# Reshaping a nanobody against a bacterial oxidoreductase

The target is a putative bacterial oxidoreductase, and the sequence here may be just one domain of it. The site takes in an alanine-rich helix face, the loop and strand that follow it, and part of another helix.

Target sequence: MSQPLSFVVLGATGGIGSELCRRLAAKGARLTIGGRNESKLAELAAELRAHAYVVDATQGDQVDRLFDEAIRVNGVIHGVAHCVGSLLLKPAHLTSDAEWSATLETNLTSAFFTVRAAARTMMRLGDL

Starting nanobody (VHH): EVQLVESGGGLVQAGGSLRLSCVASGITLGDGMMAWYRQPPGNERDWVATILGSAQVYADSVKGRFTVSRDNAKNTLYLQMNSLEPEDTATYYCWDQRYDIWGQGTLVTVSS

Here is the predicted structure of the unmutated complex.
Amino acid sequence: MSQPLSFVVLGATGGIGSELCRRLAAKGARLTIGGRNESKLAELAAELRAHAYVVDATQGDQVDRLFDEAIRVNGVIHGVAHCVGSLLLKPAHLTSDAEWSATLETNLTSAFFTVRAAARTMMRLGDL
Amino acid sequence: EVQLVESGGGLVQAGGSLRLSCVASGITLGDGMMAWYRQPPGNERDWVATILGSAQVYADSVKGRFTVSRDNAKNTLYLQMNSLEPEDTATYYCWDQRYDIWGQGTLVTVSS
């Protein structure tokens, strides 16, 4: 008898993230979902019977805690989806340093934090 | 030992109000996800309300009548139920996500 697959989804309340969560849940997956919008998270978690945590993916410690909670609840993580992102639709000459930095944090740094947390978690499980 | 204990149920006439309490022991409530569910006689357990951080969300059947709140100093989750109808008759349960535990339930009976 196989156990249900366990997934961690960051950016779960966005358009892509929420649709992915619904499709995974329909296949019987156990979900640990993270996002910034408390109301949308609570609604999605109630709909899907998922475990939900408020996470700012640009904060590495919050991403780490999400993975720690997923392991505590499910024992294992089989897959990770990083659905965090934003578009900066501005001409380059009108884009401030702060706007550029925020774009990098949201789109690049957050992805690194997710990959790093996944890798650390998989290494710990492999050592056990 | 982590426990949730509901109280405040009872018999009330339609149109009345009750406040349910869910006292946690063995843990400190924070801003994590907690929820109220109810099980009408002979039926499945239905979702009622969820609190997560500062957000509260409700099932359509109870919006505007029920309010979920949390008092961390008292380690207690509340469900304020107003304008009660006979269809609200059920055993009400609280649930804590972090420990995946349920209370024993408290019976609410609404008479016409």

Numbering runs sequentially along each chain and follows no antibody scheme. Every structure and binding outcome here comes from computation, with no experimental measurement behind it.

At the start, the binder's CDR2 lies along the helix: L52 rests on target L41, A42 and V54, S54 hydrogen-bonds to target E38, and A55 and V57 cover target E38, S39, A42 and E43. M33 in CDR1 meets target A45 and A52, and framework W47 meets target A46. In CDR3, Q97 hydrogen-bonds to the backbone of target A52, and the R98 backbone to target R72. Each mutant is made from, and compared with, the best design so far, called the parent.

## L52Y+G53E

Against the target, L52Y+G53E is predicted to perform far worse than the parent. The tyrosine reaches target Y53 and hydrogen-bonds to the backbone of target V54, but gives up leucine's packing on target L41 and A42. The glutamate puts a negative charge beside target E38. Lost helix packing and repulsion could both contribute.

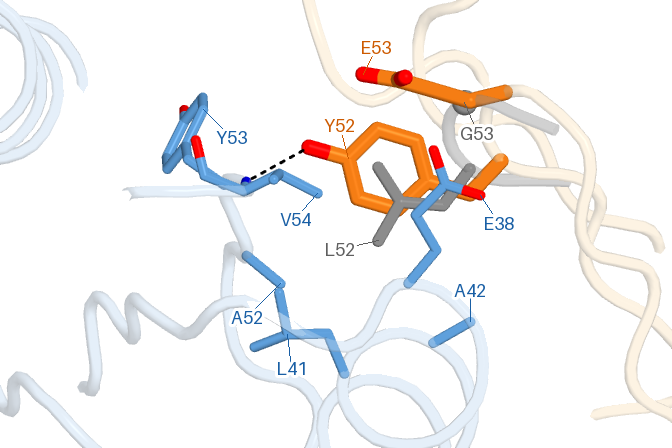
L52Y+G53E near target E38, L41, A42, Y53 and V54, with old side chains gray, new ones orange and target residues blue. Only one of the repeated predictions is pictured each time, with dashes for its possible hydrogen bonds; only those that persist from model to model count as bonds in the text.

## L52I+S54D

Carrying L52I+S54D, the binder is severely impaired in predicted binding. No reliable pose emerges, so we can reason only from the parent. Isoleucine branches closer to the backbone than leucine and may fit the helix poorly, while aspartate replaces a hydrogen-bond partner of target E38 with a like charge.

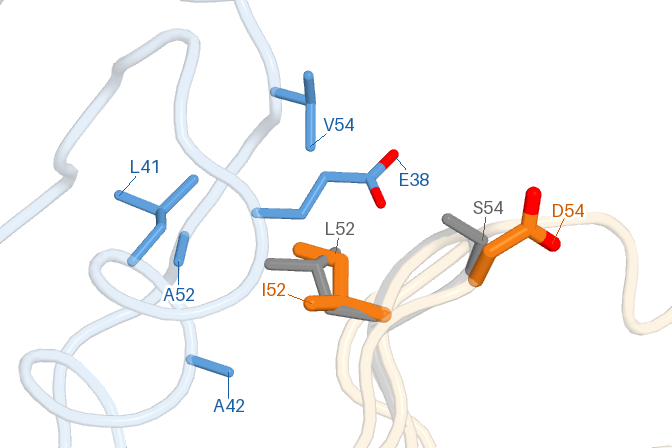
L52I+S54D near target E38, L41, A42 and V54.

## V57R

As a result of V57R, much of the predicted affinity is lost. The CDR2 valine sits against target A42 and E43. Arginine might in principle pair with that glutamate, but the complex cannot be modelled with confidence, suggesting that a long, charged side chain fits badly here.

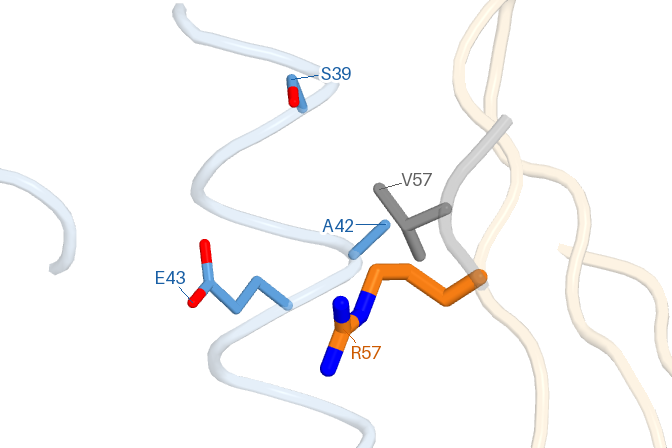
V57R beside target S39, A42 and E43.

## D100Q

The D100Q mutant is predicted to perform better than the parent. The CDR3 aspartate has no lasting contact with the target, whereas glutamine lies against target H51 on the strand and hydrogen-bonds to it. Its extra reach and neutral amide probably make this possible. D100Q is carried forward.

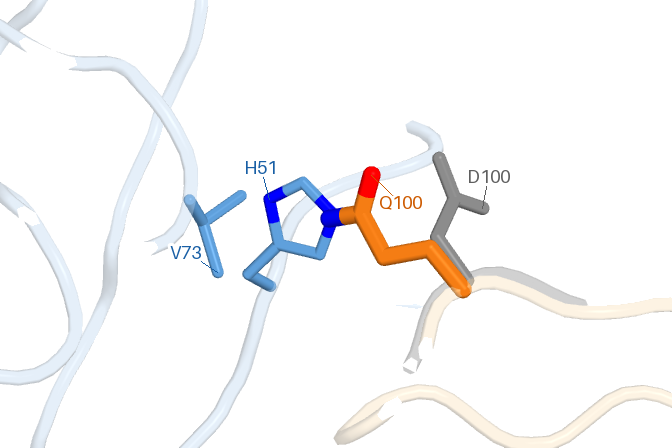
D100Q with target H51 and V73.

## T50S+G53S

With T50S+G53S, modelled binding is essentially unchanged. Binder S53 gains packing and a hydrogen bond with target E38, while S50 loses threonine's glancing contact with target A42 and A46. Binder M33 also shifts from target A45 to A42. Gains and losses may cancel, and the parent stays.

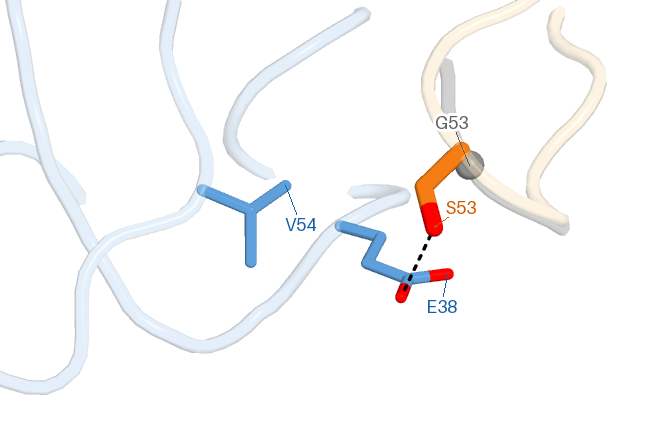
G53S beside target E38 and V54.

## S54N+V57N

S54N+V57N costs a great deal of predicted affinity and leaves the pose uncertain. In the parent, serine hydrogen-bonds to target E38 and valine covers target A42 and E43. Asparagine may have the wrong geometry for the first job, be too polar for the second, or both.

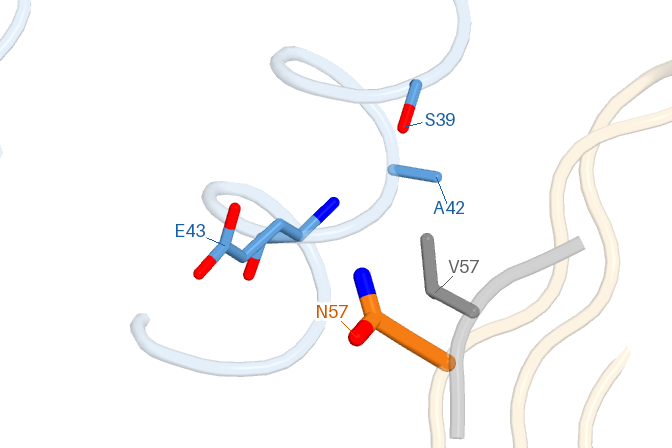
V57N against target S39, A42 and E43.

## M33Y+R98Q

Against the target, M33Y+R98Q is computed to outperform the parent. Tyrosine keeps methionine's contact with target A45 and adds a hydrogen bond to the backbone of target A46. Binder Q98 retains the bond from its backbone to target R72 while removing a positive charge next to that arginine. Binder V57 also picks up target S39. Either change could account for the gain, and both enter the parent.

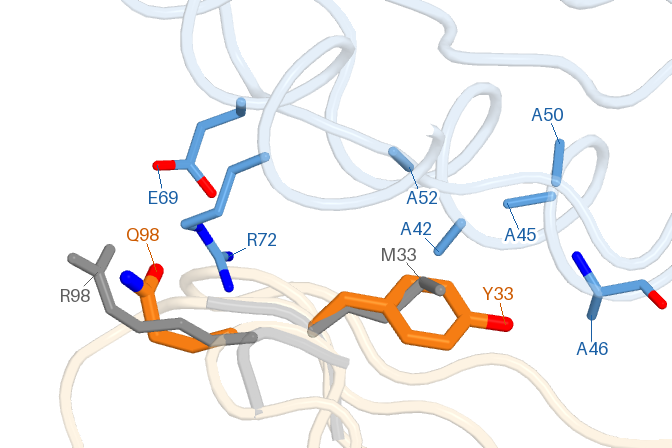
M33Y+R98Q with target A42, A45, A46 and R72.

## T50P+G53H

Carrying T50P+G53H, the binder improves in predicted binding. Both CDR2 positions only graze the target in the parent. Now proline settles onto target A42 and A46, and histidine lies against target E38 and V54. Nearby, binder Y33 gains target A42 and binder W47 gains target E43, although binder V57 leaves target A42.

A compact, nonpolar ring plausibly suits the alanine methyl groups, and histidine supplies surface that glycine lacks, but their contributions cannot be separated. Both changes are kept.

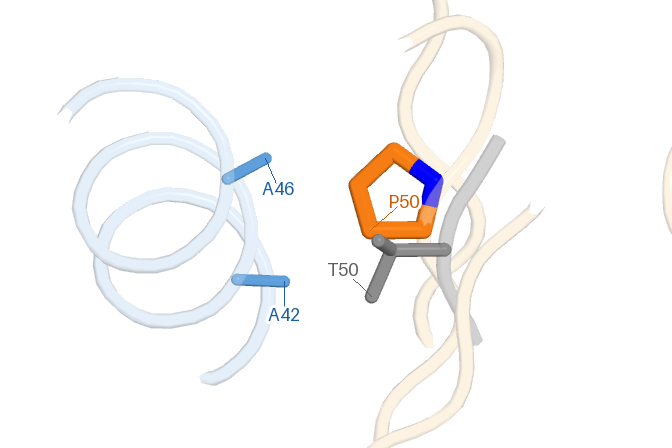
T50P facing target A42 and A46.

## Y33D+L52N

With Y33D+L52N, predicted affinity falls sharply, and the binder finds no dependable placement. The parent's tyrosine and leucine together cover target L41, A42, A45 and V54. Shorter, polar side chains would probably shed water against this nonpolar patch and get little in return.

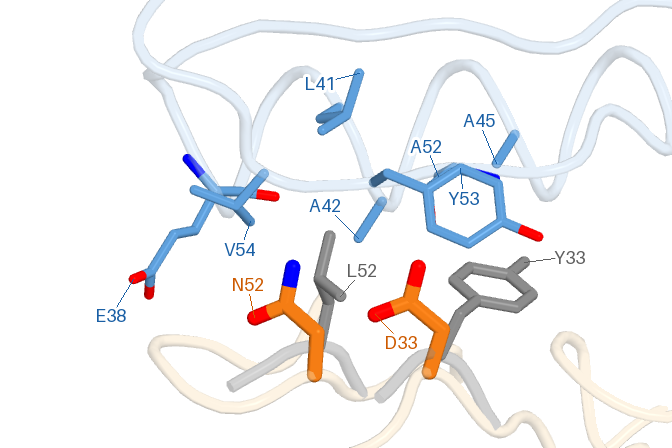
Y33D+L52N laid onto the parent's pose, near target L41, A42, A45 and V54.

## L52V+A55P

The L52V+A55P mutant is predicted to fare far worse than the parent, with no trustworthy pose. Valine may be too short to span target L41, A42 and V54 as leucine does. Proline could also distort CDR2 where alanine rests on target E38 and S39.

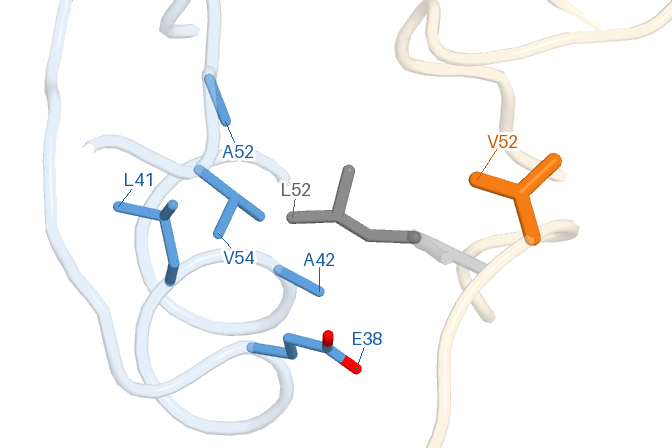
L52V laid onto the parent's pose, near target L41, A42 and V54.

## Q97Y

Carrying Q97Y alone, the binder is badly impaired in modelled binding. Glutamine lies along target H51 and A52 and hydrogen-bonds to the latter's backbone. The mutant's contacts cannot be assigned reliably, but a bulky, rigid ring probably cannot reproduce that close fit to the strand.

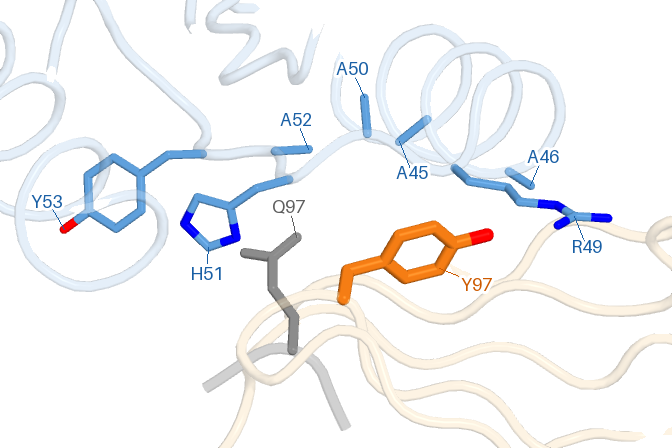
Q97Y among target R49, A50, H51 and A52.

## S54H

As a result of S54H, predicted affinity is neither clearly gained nor lost. Serine's hydrogen bond to target E38 disappears, and histidine only brushes that residue. The bond therefore seems dispensable in this setting. The parent keeps its serine.

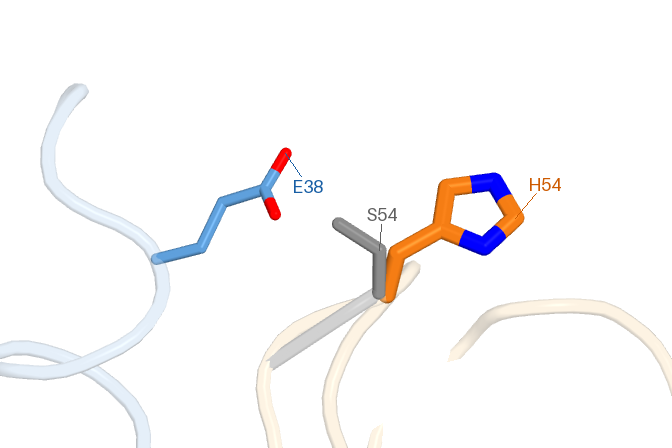
S54H next to target E38.

## P50M+Q97E

Against the target, P50M+Q97E is expected to perform far worse than the parent, and its pose is unresolved. Methionine may crowd target A42 and A46, where proline fits. Glutamate has glutamine's shape but no side-chain hydrogen-bond donor, so it may forfeit the bond to the backbone of target A52.

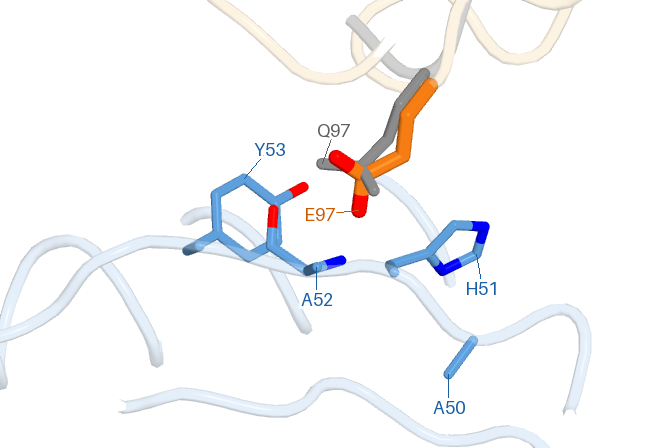
Q97E laid onto the parent's pose, beside target A50, H51, A52 and Y53.

## Y33D+Q97F

With Y33D+Q97F, predicted binding is greatly weakened. Aspartate loses tyrosine's hold on target A42, A45 and A46 and merely skims target A52. Phenylalanine leaves the strand and its hydrogen bond for target A45, A46 and R49.

Binder W95 and W102 now also meet target R49, but binder H53, A55 and Q98 lose contacts with target E38, S39 and R72, respectively. The nanobody appears to have shifted, and the new aromatic packing does not seem to compensate.

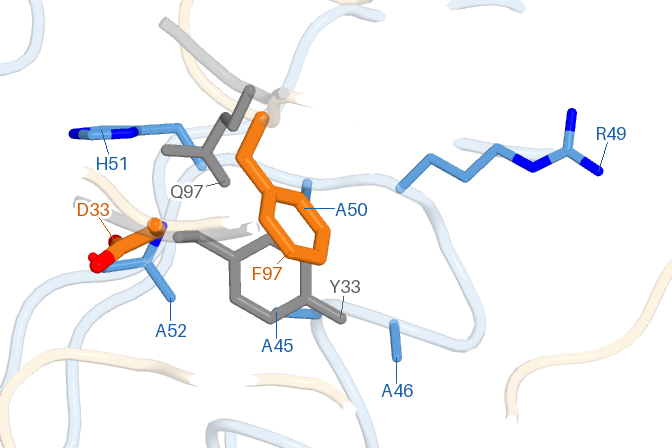
Y33D+Q97F with the parent laid onto the new pose, near target A45, A46, R49, H51 and A52.

## P50W+H53A

P50W+H53A brings a large loss of computed affinity, and no convincing complex forms. Tryptophan is probably too large for proline's place against target A42 and A46, while alanine is unlikely to match histidine's reach to target E38 and V54.

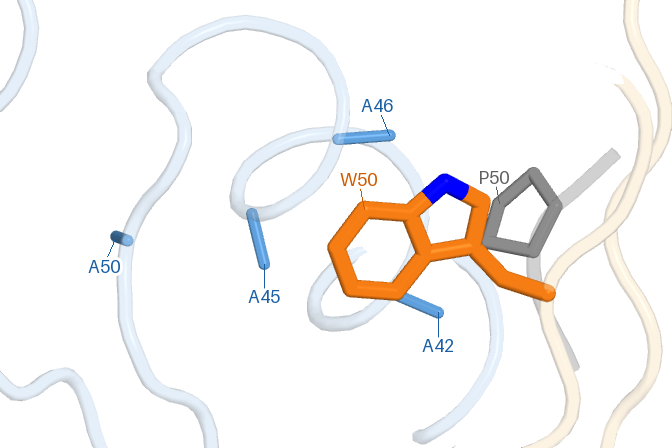
P50W against target A42, A45, A46 and A50.

## S54H+Q97H

The S54H+Q97H mutant is predicted to do far worse than the parent and cannot be placed reliably. The changes remove the side chains that bond to target E38 and the backbone of target A52. Since S54H alone is about neutral in this same parent, Q97H is the likely cause, perhaps because an imidazole cannot stand in for the amide at the strand.

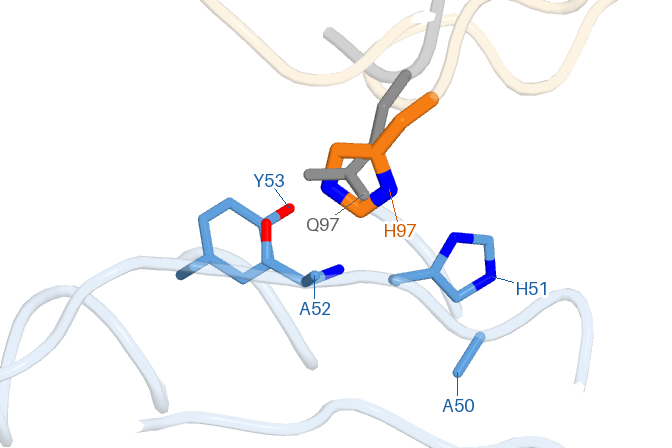
Q97H beside target A50, H51, A52 and Y53.

## Y33H+P50G

Carrying Y33H+P50G, the binder is strongly impaired in predicted binding. Histidine makes only faint contact with target A45 and A52 and lacks tyrosine's bond to target A46, while glycine loses proline's packing. Binder V57 regains target A42, but binder Y37, W47 and Q100 lose packing on target R49, E43 and H51, respectively. Less bulk over the helix seems to loosen the wider interface.

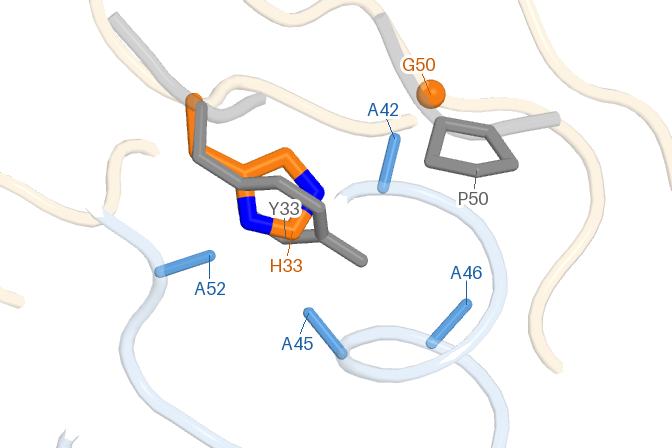
Y33H+P50G near target A42, A45, A46 and A52.

## L52M+Q97N

As a result of L52M+Q97N, predicted affinity is lost, though less drastically. The direct contacts do not explain it: methionine still covers target L41, A42 and V54, and asparagine keeps glutamine's packing and backbone bond at the strand.

The cost may lie elsewhere. Binder Y33 and Y37 gain packing on target A46, but the former leaves target A42, and binder S54 and Q100 lose their hydrogen bonds to target E38 and H51. Neither change is kept.

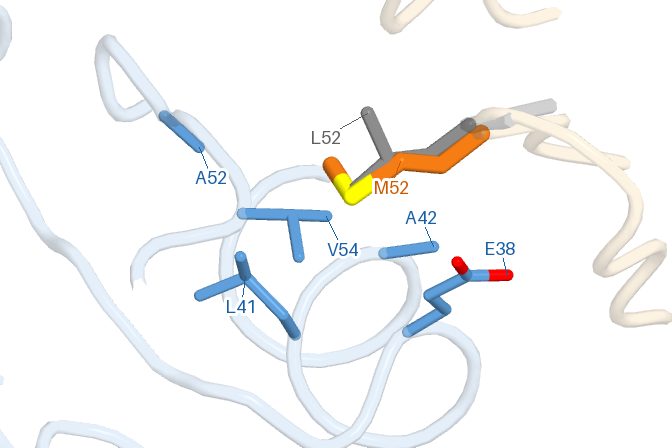
L52M among target L41, A42 and V54.

## What this target wants from a binder

The best design is M33Y+T50P+G53H+R98Q+D100Q. It is predicted to bind far better than the starting nanobody, and its interface is modelled with confidence.

Final sequence: EVQLVESGGGLVQAGGSLRLSCVASGITLGDGYMAWYRQPPGNERDWVAPILHSAQVYADSVKGRFTVSRDNAKNTLYLQMNSLEPEDTATYYCWDQQYQIWGQGTLVTVSS

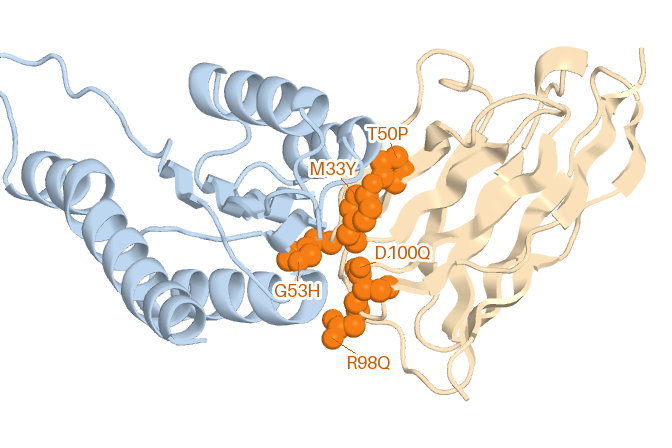
The whole final complex, with the target pale blue, the binder pale orange and the side chains changed from the start as orange spheres.

Over the target's alanine-rich helix, the predictions favor closely fitted, largely nonpolar side chains. Binder Y33 covers target A42 and A45 and bonds to the backbone of target A46, compact P50 sits on target A42 and A46, and L52 bridges helix and strand. Binder W47, H53, A55 and V57 surround this patch. Every mutant that replaces L52, Y33 or P50 fares worse, although each carries a second change that could share the blame.

Along the strand and toward target R72, they favor neutral amides. Binder Q97 bonds to the backbone of target A52, Q100 bonds to target H51 and touches target V73, and Q98 meets target R72 without a competing charge. Single changes support the glutamines at 97 and 100 most directly. Binder position 54 is more forgiving, accepting serine or histidine.

The predictions argue against aromatic rings at binder position 97 and arginine at 57. With less certainty, because the changes come in pairs, they also disfavor acidic residues beside target E38, short polar side chains on the nonpolar patch, and large ones at binder position 50.